Side-chain replacements in a minibinder against Methylobacterium nitrate reductase

The starting design is an 82-residue helical minibinder directed at nitrate reductase from Methylobacterium, of which the target sequence may represent one domain. Its first helix lies across the target's strands and a neighbouring helix, with support from its third helix. All structures and effects on binding described here are computed estimates, not measured results.

Target sequence: MAFVTLKDWRRRLAANAPHSAALKARLTPMLELGPNDCLSVSEISCGDPDCSDIETVVLVMRAGEQSRAVHIFRALREVDDADLAAACAEERQRRSAQLP

Starting binder sequence: GEEDFEELDEEELLQLIAQLAFLFDLIKRIKDPESRRRLIPRFKELAGEIDEIAERRPISRPMQRAADFFAEIEREFAEANQ

Folding the sequences together gives this model.
């Protein structure tokens, strides 16, 4: 982030926007999110050998709840139905664990 | 034209917070001490950039939730690195 201008970063974000929007549209009903909830799907590259070179991060921000980040170890364009199902299962598990 | 104000919209701020969440999780899980040492300053730099941007943003529901999540990440990072 420090070596990329804001305008260059915005250009890359815009290039990914159709894929991000498509995944958000699919995840919204799977996670049962409503109009007061927020979802973000981002492709993030990793330069460290202990993680994949590229992954997808899903931010789940439910109204009135603590927010969570779920990691899919796939590039945004490579995320498939199994990846989405696993991400939803992880979110449900973590959400359940945060109840008093 | 007018001077361009480089303001991030809500989606762009959420993407920066996603990057921070990724770095936080990576720092917690990475085994190599040298790699971890390199990532901590990067986390702090990104968190500082998010702080500056968040101070300039109008308060809205998505922005408030994003700000709350960001604050939680910073709190957990500080606790883990004391």
């Amino acid at each position: 982030m420090a070596f990329v201008t804001l305008k260059d970063w915005r250009r890359r974000l815009a290039a990914n926007a159709p894929h991000s929007a498509a995944l958000k549209a699919r995840l919204t009903p799977m996670l049962e999110l409503g109009p007061n909830d927020c979802l973000s799907v981002s492709e993030i590259s990793c330069g460290d050998p202990d993680c994949s070179d590229i992954e997808t991060v899903v931010l789940v921000m439910r109204a009135g709840e603590q927010s969570r980040a779920v990691h899919i170890f796939r590039a945004l364009r490579e995320v498939d139905d199994a990846d989405l199902a696993a991400a939803c299962a992880e979110e449900r598990q973590r959400r359940s664990a945060q109840l008093p | 034209g007018e001077e361009d104000f480089e303001e991030l919209d809500e989606e762009e701020l959420l993407q920066l917070i996603a990057q921070l969440a990724f770095l936080f999780d990576l720092i917690k899980r990475i085994k190599d001490p040298e790699s971890r040492r390199r990532l901590i300053p990067r986390f702090k730099e990104l968190a500082g950039e998010i702080d500056e941007i968040a101070e300039r943003r109008p308060i809205s529901r998505p922005m408030q939730r994003a700000a709350d999540f960001f604050a939680e990440i910073e709190r957990e990072f500080a606790e883990a690195n004391q």

On the binder's first helix, Glu12 pairs with target Arg10, while Gln15 and Leu16 rest against target Trp9. Binder Leu14, Ala18 and Gln19 cover target Met61, Leu59 and Ile44, respectively, and binder Phe22 and Leu26 reach toward the target loop bearing Cys46 and Cys51. The third helix contributes Arg65 and Phe69. Each round is compared with the baseline, the best design up to that point, and only improvements are carried forward.

Round 1 tests Arg65Asn/Phe69Trp, under which predicted binding is impaired. In the baseline, Arg65 hydrogen-bonds to the backbone of target Asn36, and Phe69 lies against target Leu59 and Ser67. The variant cannot be placed reliably on the target, so its contacts are unknown, and the effects of the two replacements cannot be separated.

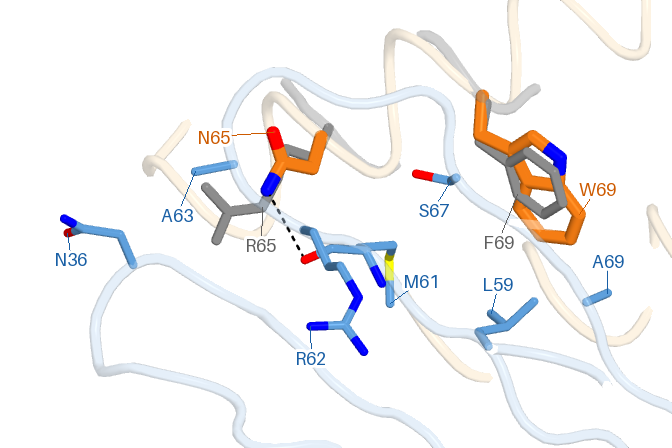
Arg65Asn/Phe69Trp near target Asn36, Leu59 and Ser67, with old side chains in gray, new ones in orange and target residues in blue. Throughout, dashed lines are the polar contacts of just the one model drawn; a bond that most other predictions lack is treated as absent in the text.

In round 2, the computed outcome of Glu6Arg/Phe22Tyr/Phe69Leu is a loss of engagement. Binder Glu6 only grazes target Arg10, whereas Phe22 sits among target Ile44, Cys46, Glu55 and His71. Altering both Phe22 and Phe69 may disturb the packing, but there is no dependable model of the complex to confirm this.

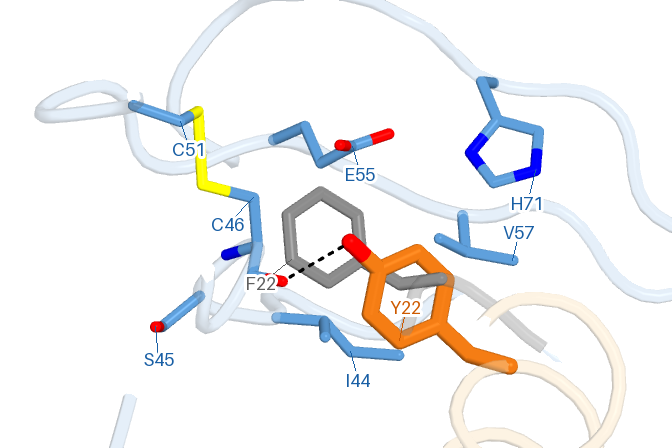
Phe22Tyr with target Ile44, Cys46, Glu55 and His71.

In round 3, Glu11Asp/Phe22Ser/Arg29Lys leaves predicted binding about unchanged. Asp11 lacks the salt bridge from Glu11 to target Lys24, and Lys29 loses a marginal contact with target Phe73. Ser22 still touches target Ile44 and adds a hydrogen bond to target Glu55. The ring at position 22 thus appears dispensable, although gains and losses may be cancelling.

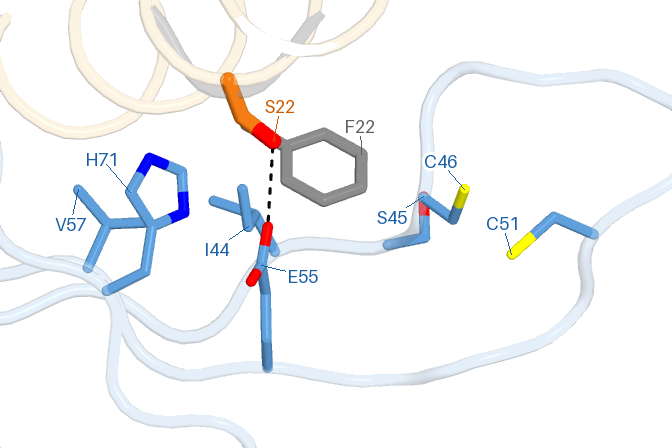
Phe22Ser with target Ile44, Cys46 and Glu55.

Under the Arg65Gln variant of round 4, interaction with the target is expected to be essentially unaffected. Glutamine gives up the hydrogen bond to the backbone of target Asn36, bonds to that of target Arg62 instead, and leans on target Met61. The exchange looks roughly even, and the starting design remains the baseline.

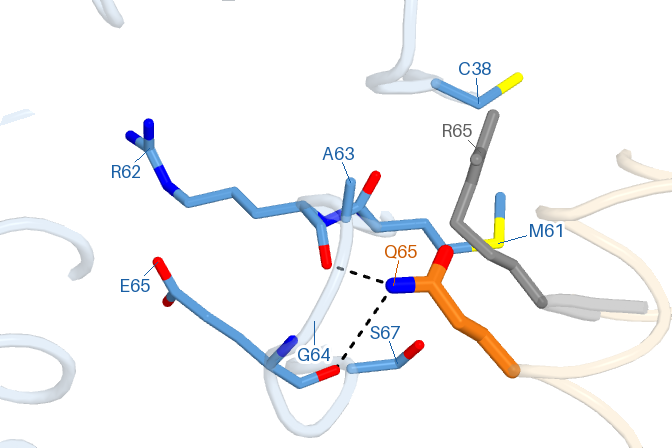
Arg65Gln with target Cys38, Met61 and Arg62.

Round 5 introduces Glu6Leu/Leu14Asp, and modelled binding is severely impaired. No trustworthy bound arrangement emerges. Leu14 normally covers target Met61, and burying a carboxylate against that nonpolar side chain is a plausible cause, though Glu6Leu may contribute.

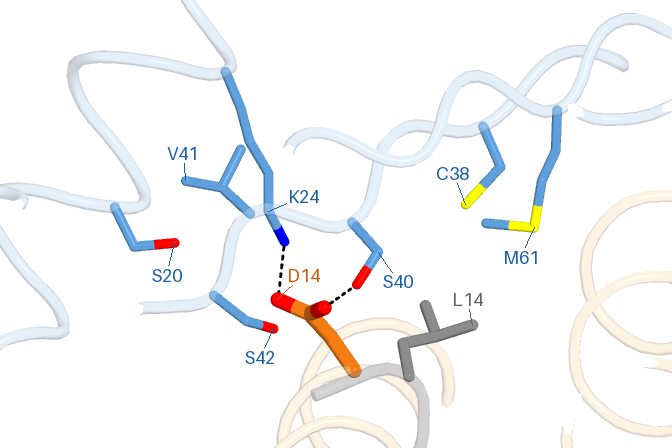
Leu14Asp with target Cys38, Ser40 and Met61.

In round 6, the predicted outcome of Glu10Gln/Gln19Arg/Phe22Arg is a large loss. Glu10 is peripheral, but Gln19 and Phe22 both lie on target Ile44. Two long, charged side chains may be hard to accommodate around this hydrophobic residue, although the variant's placement is too uncertain to tell.

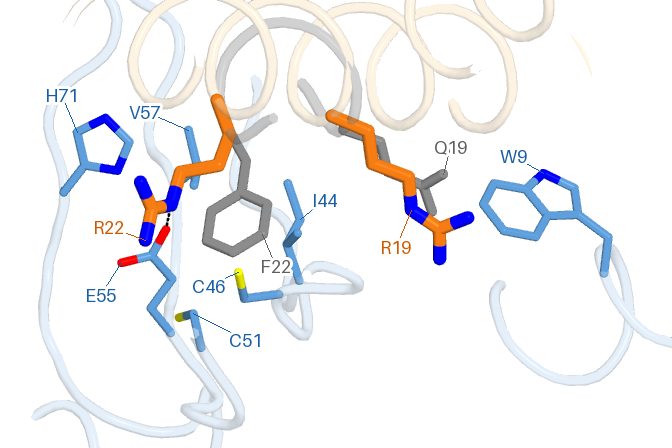
Gln19Arg/Phe22Arg with target Trp9, Ile44 and Glu55.

In round 7, Leu26Ile weakens predicted binding. Leu26 contacts target Cys51, and the isoleucine variant has no well-defined position on the target. Since the two residues are similarly hydrophobic, shape may be responsible: isoleucine branches next to the backbone and may fit this part of the helix less comfortably.

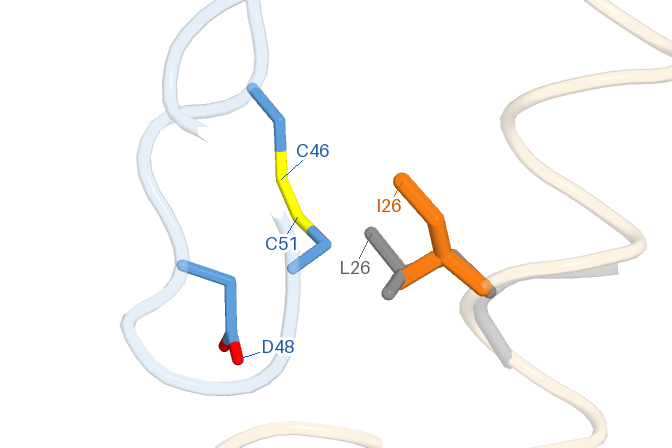
Leu26Ile, overlaid on the earlier design's pose, with target Cys46, Asp48 and Cys51.

Under Gln15His/Asp25Arg/Arg65Gln, in round 8, interaction is predicted to be favoured. His15 keeps the contacts with target Trp9, Leu13 and Ser42, reaches target Ile44, and hydrogen-bonds to the target backbone at Glu43 in place of the earlier bonds to Val41 and Ser42. Where Asp25 hydrogen-bonds to target His71, Arg25 lies along target His71 and Phe73 and forms a salt bridge with target Glu55. Gln65 retains the bond to target Asn36 and touches target Met61. Because Arg65Gln alone is neutral, the gain probably involves position 15 or 25. All three replacements enter the baseline.

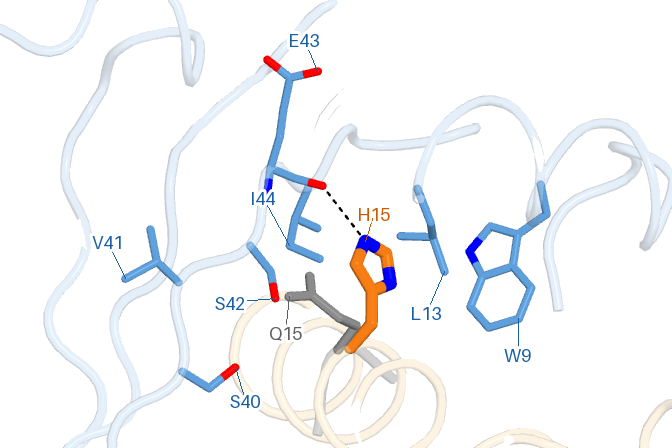
Gln15His with target Trp9, Leu13, Ser42, Glu43 and Ile44.

Round 9 tests Ala21Leu/Phe69Met, under which computed binding is impaired. Leu21, like the alanine, only skims the target. Met69 keeps target Leu59 and Ser67 but loses target Arg68 and Ala69, and binder His15 slips away from target Ile44. A flexible chain may cover this patch less well than a flat ring, though Phe69Met is not tested alone.

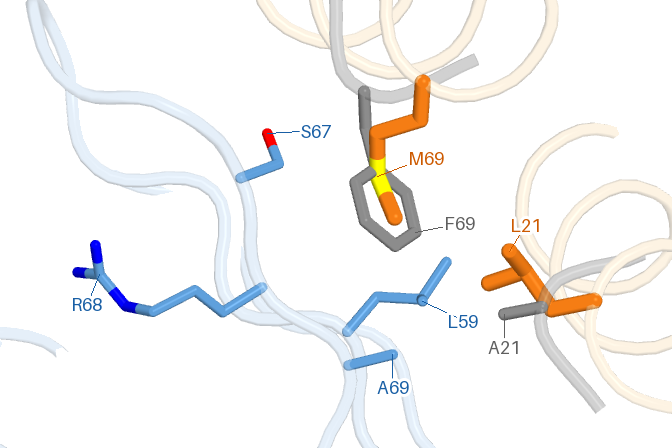
Ala21Leu/Phe69Met with target Leu59, Ser67, Arg68 and Ala69.

In round 10, the modelled outcome of Arg61Glu is no appreciable change. Arg61 touches and hydrogen-bonds to target Asn36, whereas glutamate makes no persistent contact. That interaction apparently contributes little, and the baseline keeps arginine.

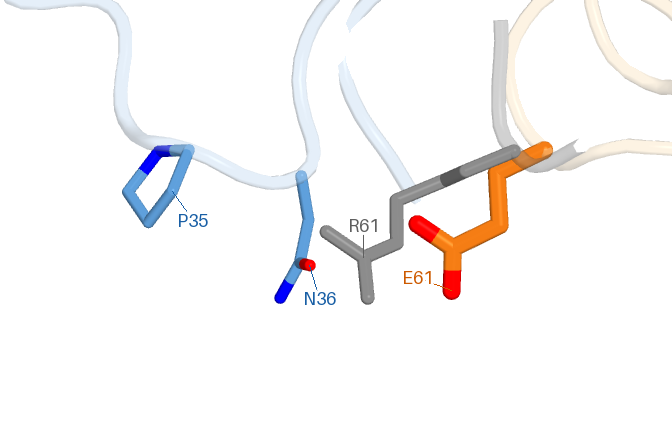
Arg61Glu with target Pro35 and Asn36.

In round 11, Leu14Phe strengthens predicted binding and is carried forward. Phenylalanine meets the same target residues as leucine, Ser40 and Met61, while some contacts elsewhere lapse, including the bond from His15 to target Glu43. The contacts alone do not explain the gain. The ring may fill the site more fully, and aromatic rings generally pair well with methionine sulfur.

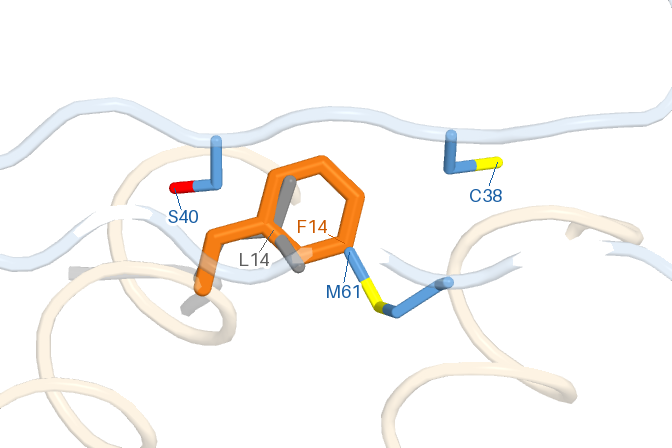
Leu14Phe with target Cys38, Ser40 and Met61.

Under Glu7Asp/Phe69Trp, in round 12, interaction is expected to be strongly disfavoured. Neither residue at position 7 holds a stable contact. Trp69 retains target Leu59 and Ala69 but loses target Ser67 and Arg68, and the hydrogen bond from binder Gln65 to target Asn36 gives way to one with target Arg62.

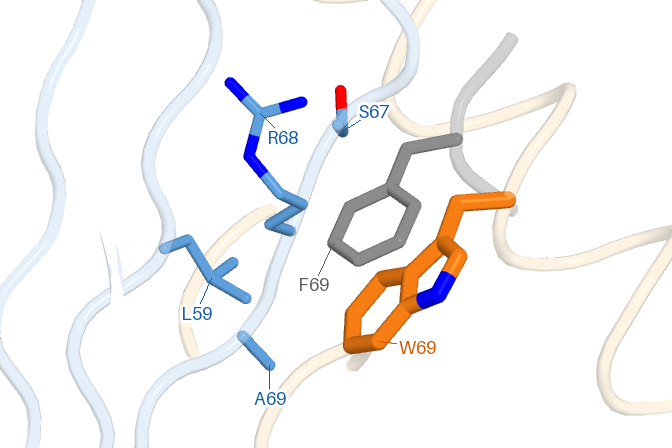
Phe69Trp with target Leu59, Ser67, Arg68 and Ala69.

Round 13 tests Phe69Trp alone, and predicted binding is again severely impaired. The same contacts with target Ser67 and Arg68 disappear, and Gln65 shifts in the same way. Tryptophan is therefore sufficient for a large loss, presumably because its bulkier ring unseats the third helix.

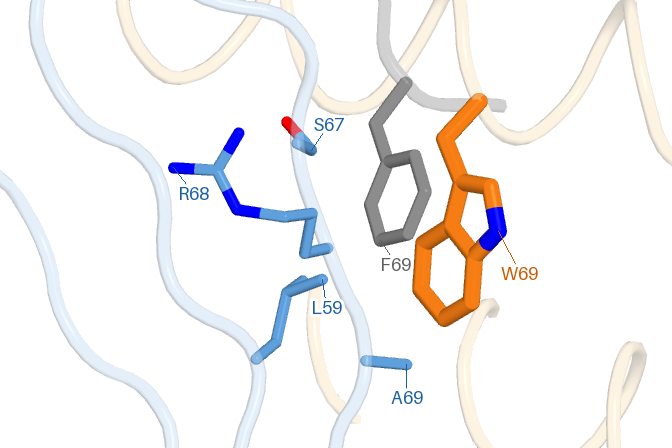
Phe69Trp as a single replacement, with target Leu59, Ser67, Arg68 and Ala69.

In round 14, the computed outcome of Leu8Trp/Gln19Thr/Phe69Asp is a large loss. Trp8 gains contact with target Trp9 and Arg10, and Thr19 keeps target Ile44 while adding target Phe3. Asp69 hydrogen-bonds to target Ser67 but leaves target Leu59, Arg68 and Ala69, and Gln65 loses its bonds to target Asn36 and Met61. The new contacts probably cannot make up for the missing phenyl ring.

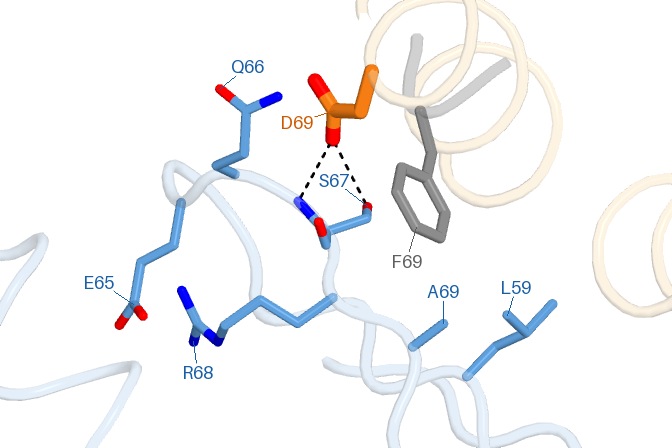
Phe69Asp with target Leu59, Gln66 and Ser67.

In round 15, Glu11Arg/Arg42His/Gln65Arg greatly weakens modelled binding. Position 11 stays marginal, and His42 gains a hydrogen bond to the backbone of target Met1. Arg65 keeps the bond to target Asn36 but replaces the one to target Met61 with packing against that residue and target Ala63. Arginine and glutamine perform alike in round 4, so these contacts do not readily explain a loss of this size.

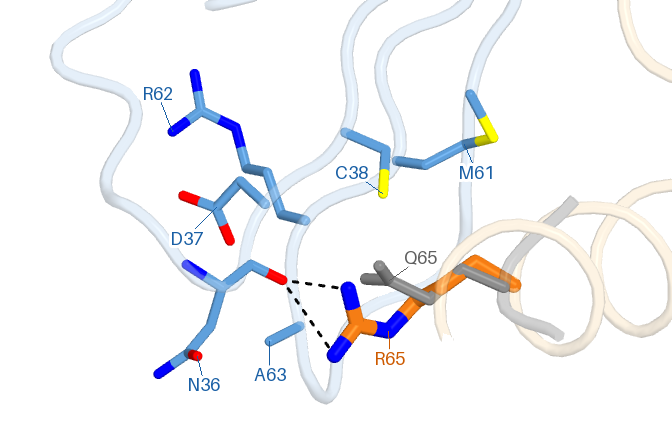
Gln65Arg with target Asn36, Met61 and Ala63.

Under Phe14Trp, in round 16, interaction is predicted to be strongly disfavoured. Tryptophan keeps target Ser40 and Met61 and extends to target Cys38, so lost contacts are not the evident cause. The site may have room for a phenyl ring but accept an indole only with strain.

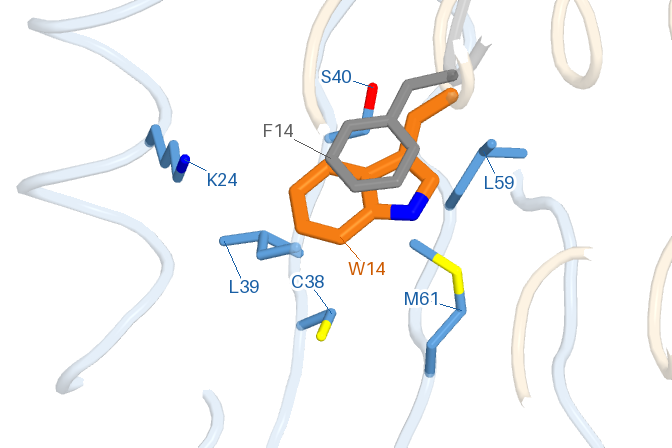
Phe14Trp with target Cys38, Ser40 and Met61.

Round 17 introduces Leu16Phe, and computed binding is greatly impaired. Leu16 touches target Leu6 in the baseline, and phenylalanine adds target Trp9, while the distant binder Gln65 loses its bond to target Asn36. Extra bulk against the target helix may shift the binder as a whole.

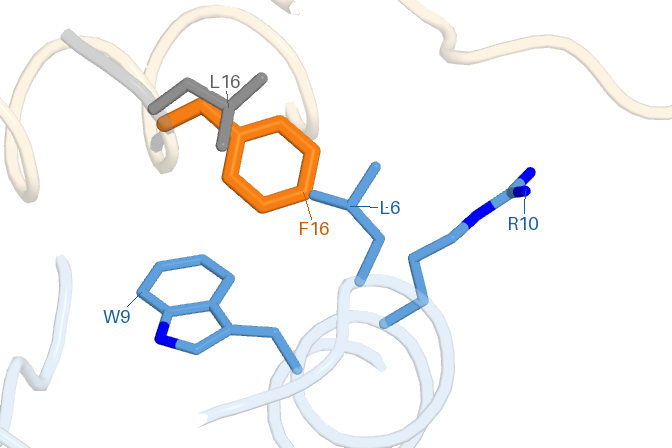
Leu16Phe with target Leu6, Trp9 and Arg10.

In round 18, the predicted outcome of Phe22Ser/Leu26Arg is an improvement, and both replacements are kept. Ser22 gives up target Ser45 and Cys46, stays on target Ile44 and hydrogen-bonds to target Glu55. Leu26 has no lasting contact in this baseline, whereas Arg26 lies against target Cys46 and forms a salt bridge with target Asp48. The small serine may make room for arginine to reach this acidic loop, but neither replacement is tested alone.

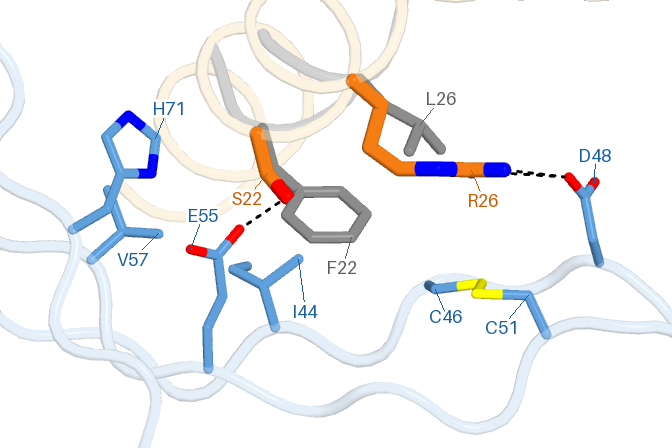
Phe22Ser/Leu26Arg with target Ile44, Cys46, Asp48 and Glu55.

The best design overall carries Leu14Phe/Gln15His/Phe22Ser/Asp25Arg/Leu26Arg/Arg65Gln. It is predicted to bind far better than the starting design, and its interface is modelled with confidence.

Final binder sequence: GEEDFEELDEEELFHLIAQLASLFRRIKRIKDPESRRRLIPRFKELAGEIDEIAERRPISRPMQQAADFFAEIEREFAEANQ

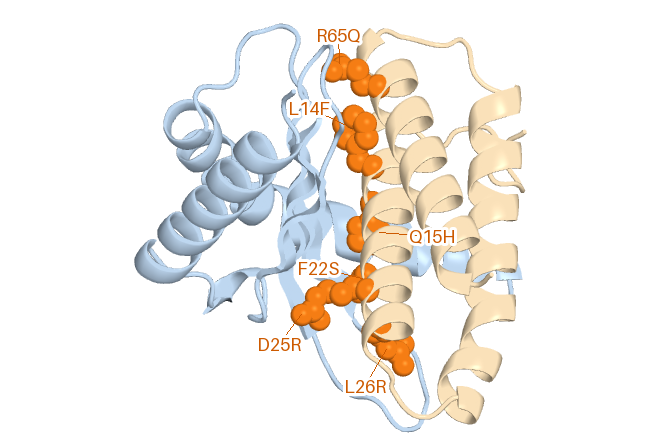
The final complex, with the target in pale blue, the binder in pale orange and side chains that differ from the start as orange spheres.

The predictions favour a binder that covers target Ile44, Leu59 and Met61 with closely fitted side chains: phenylalanine at binder positions 14 and 69, supported by Ile17, Ala18 and Gln19. Binder Glu12, His15 and Leu16 hold the target helix at Trp9, with Glu12 also paired to target Arg10, and binder Gln65 hydrogen-bonds to the target backbone. Near the acidic target residues Asp48 and Glu55, the favoured combination is a small hydrogen-bonding residue at position 22 with arginines at 25 and 26.

The predictions argue most clearly against excess bulk, namely tryptophan at 14 or 69 and phenylalanine at 16, even where it adds contacts. Isoleucine at 26 is also disfavoured. On the less direct evidence of combined replacements, charged side chains are best kept off the hydrophobic centre, particularly aspartate at 14 or 69 and arginines at 19 and 22.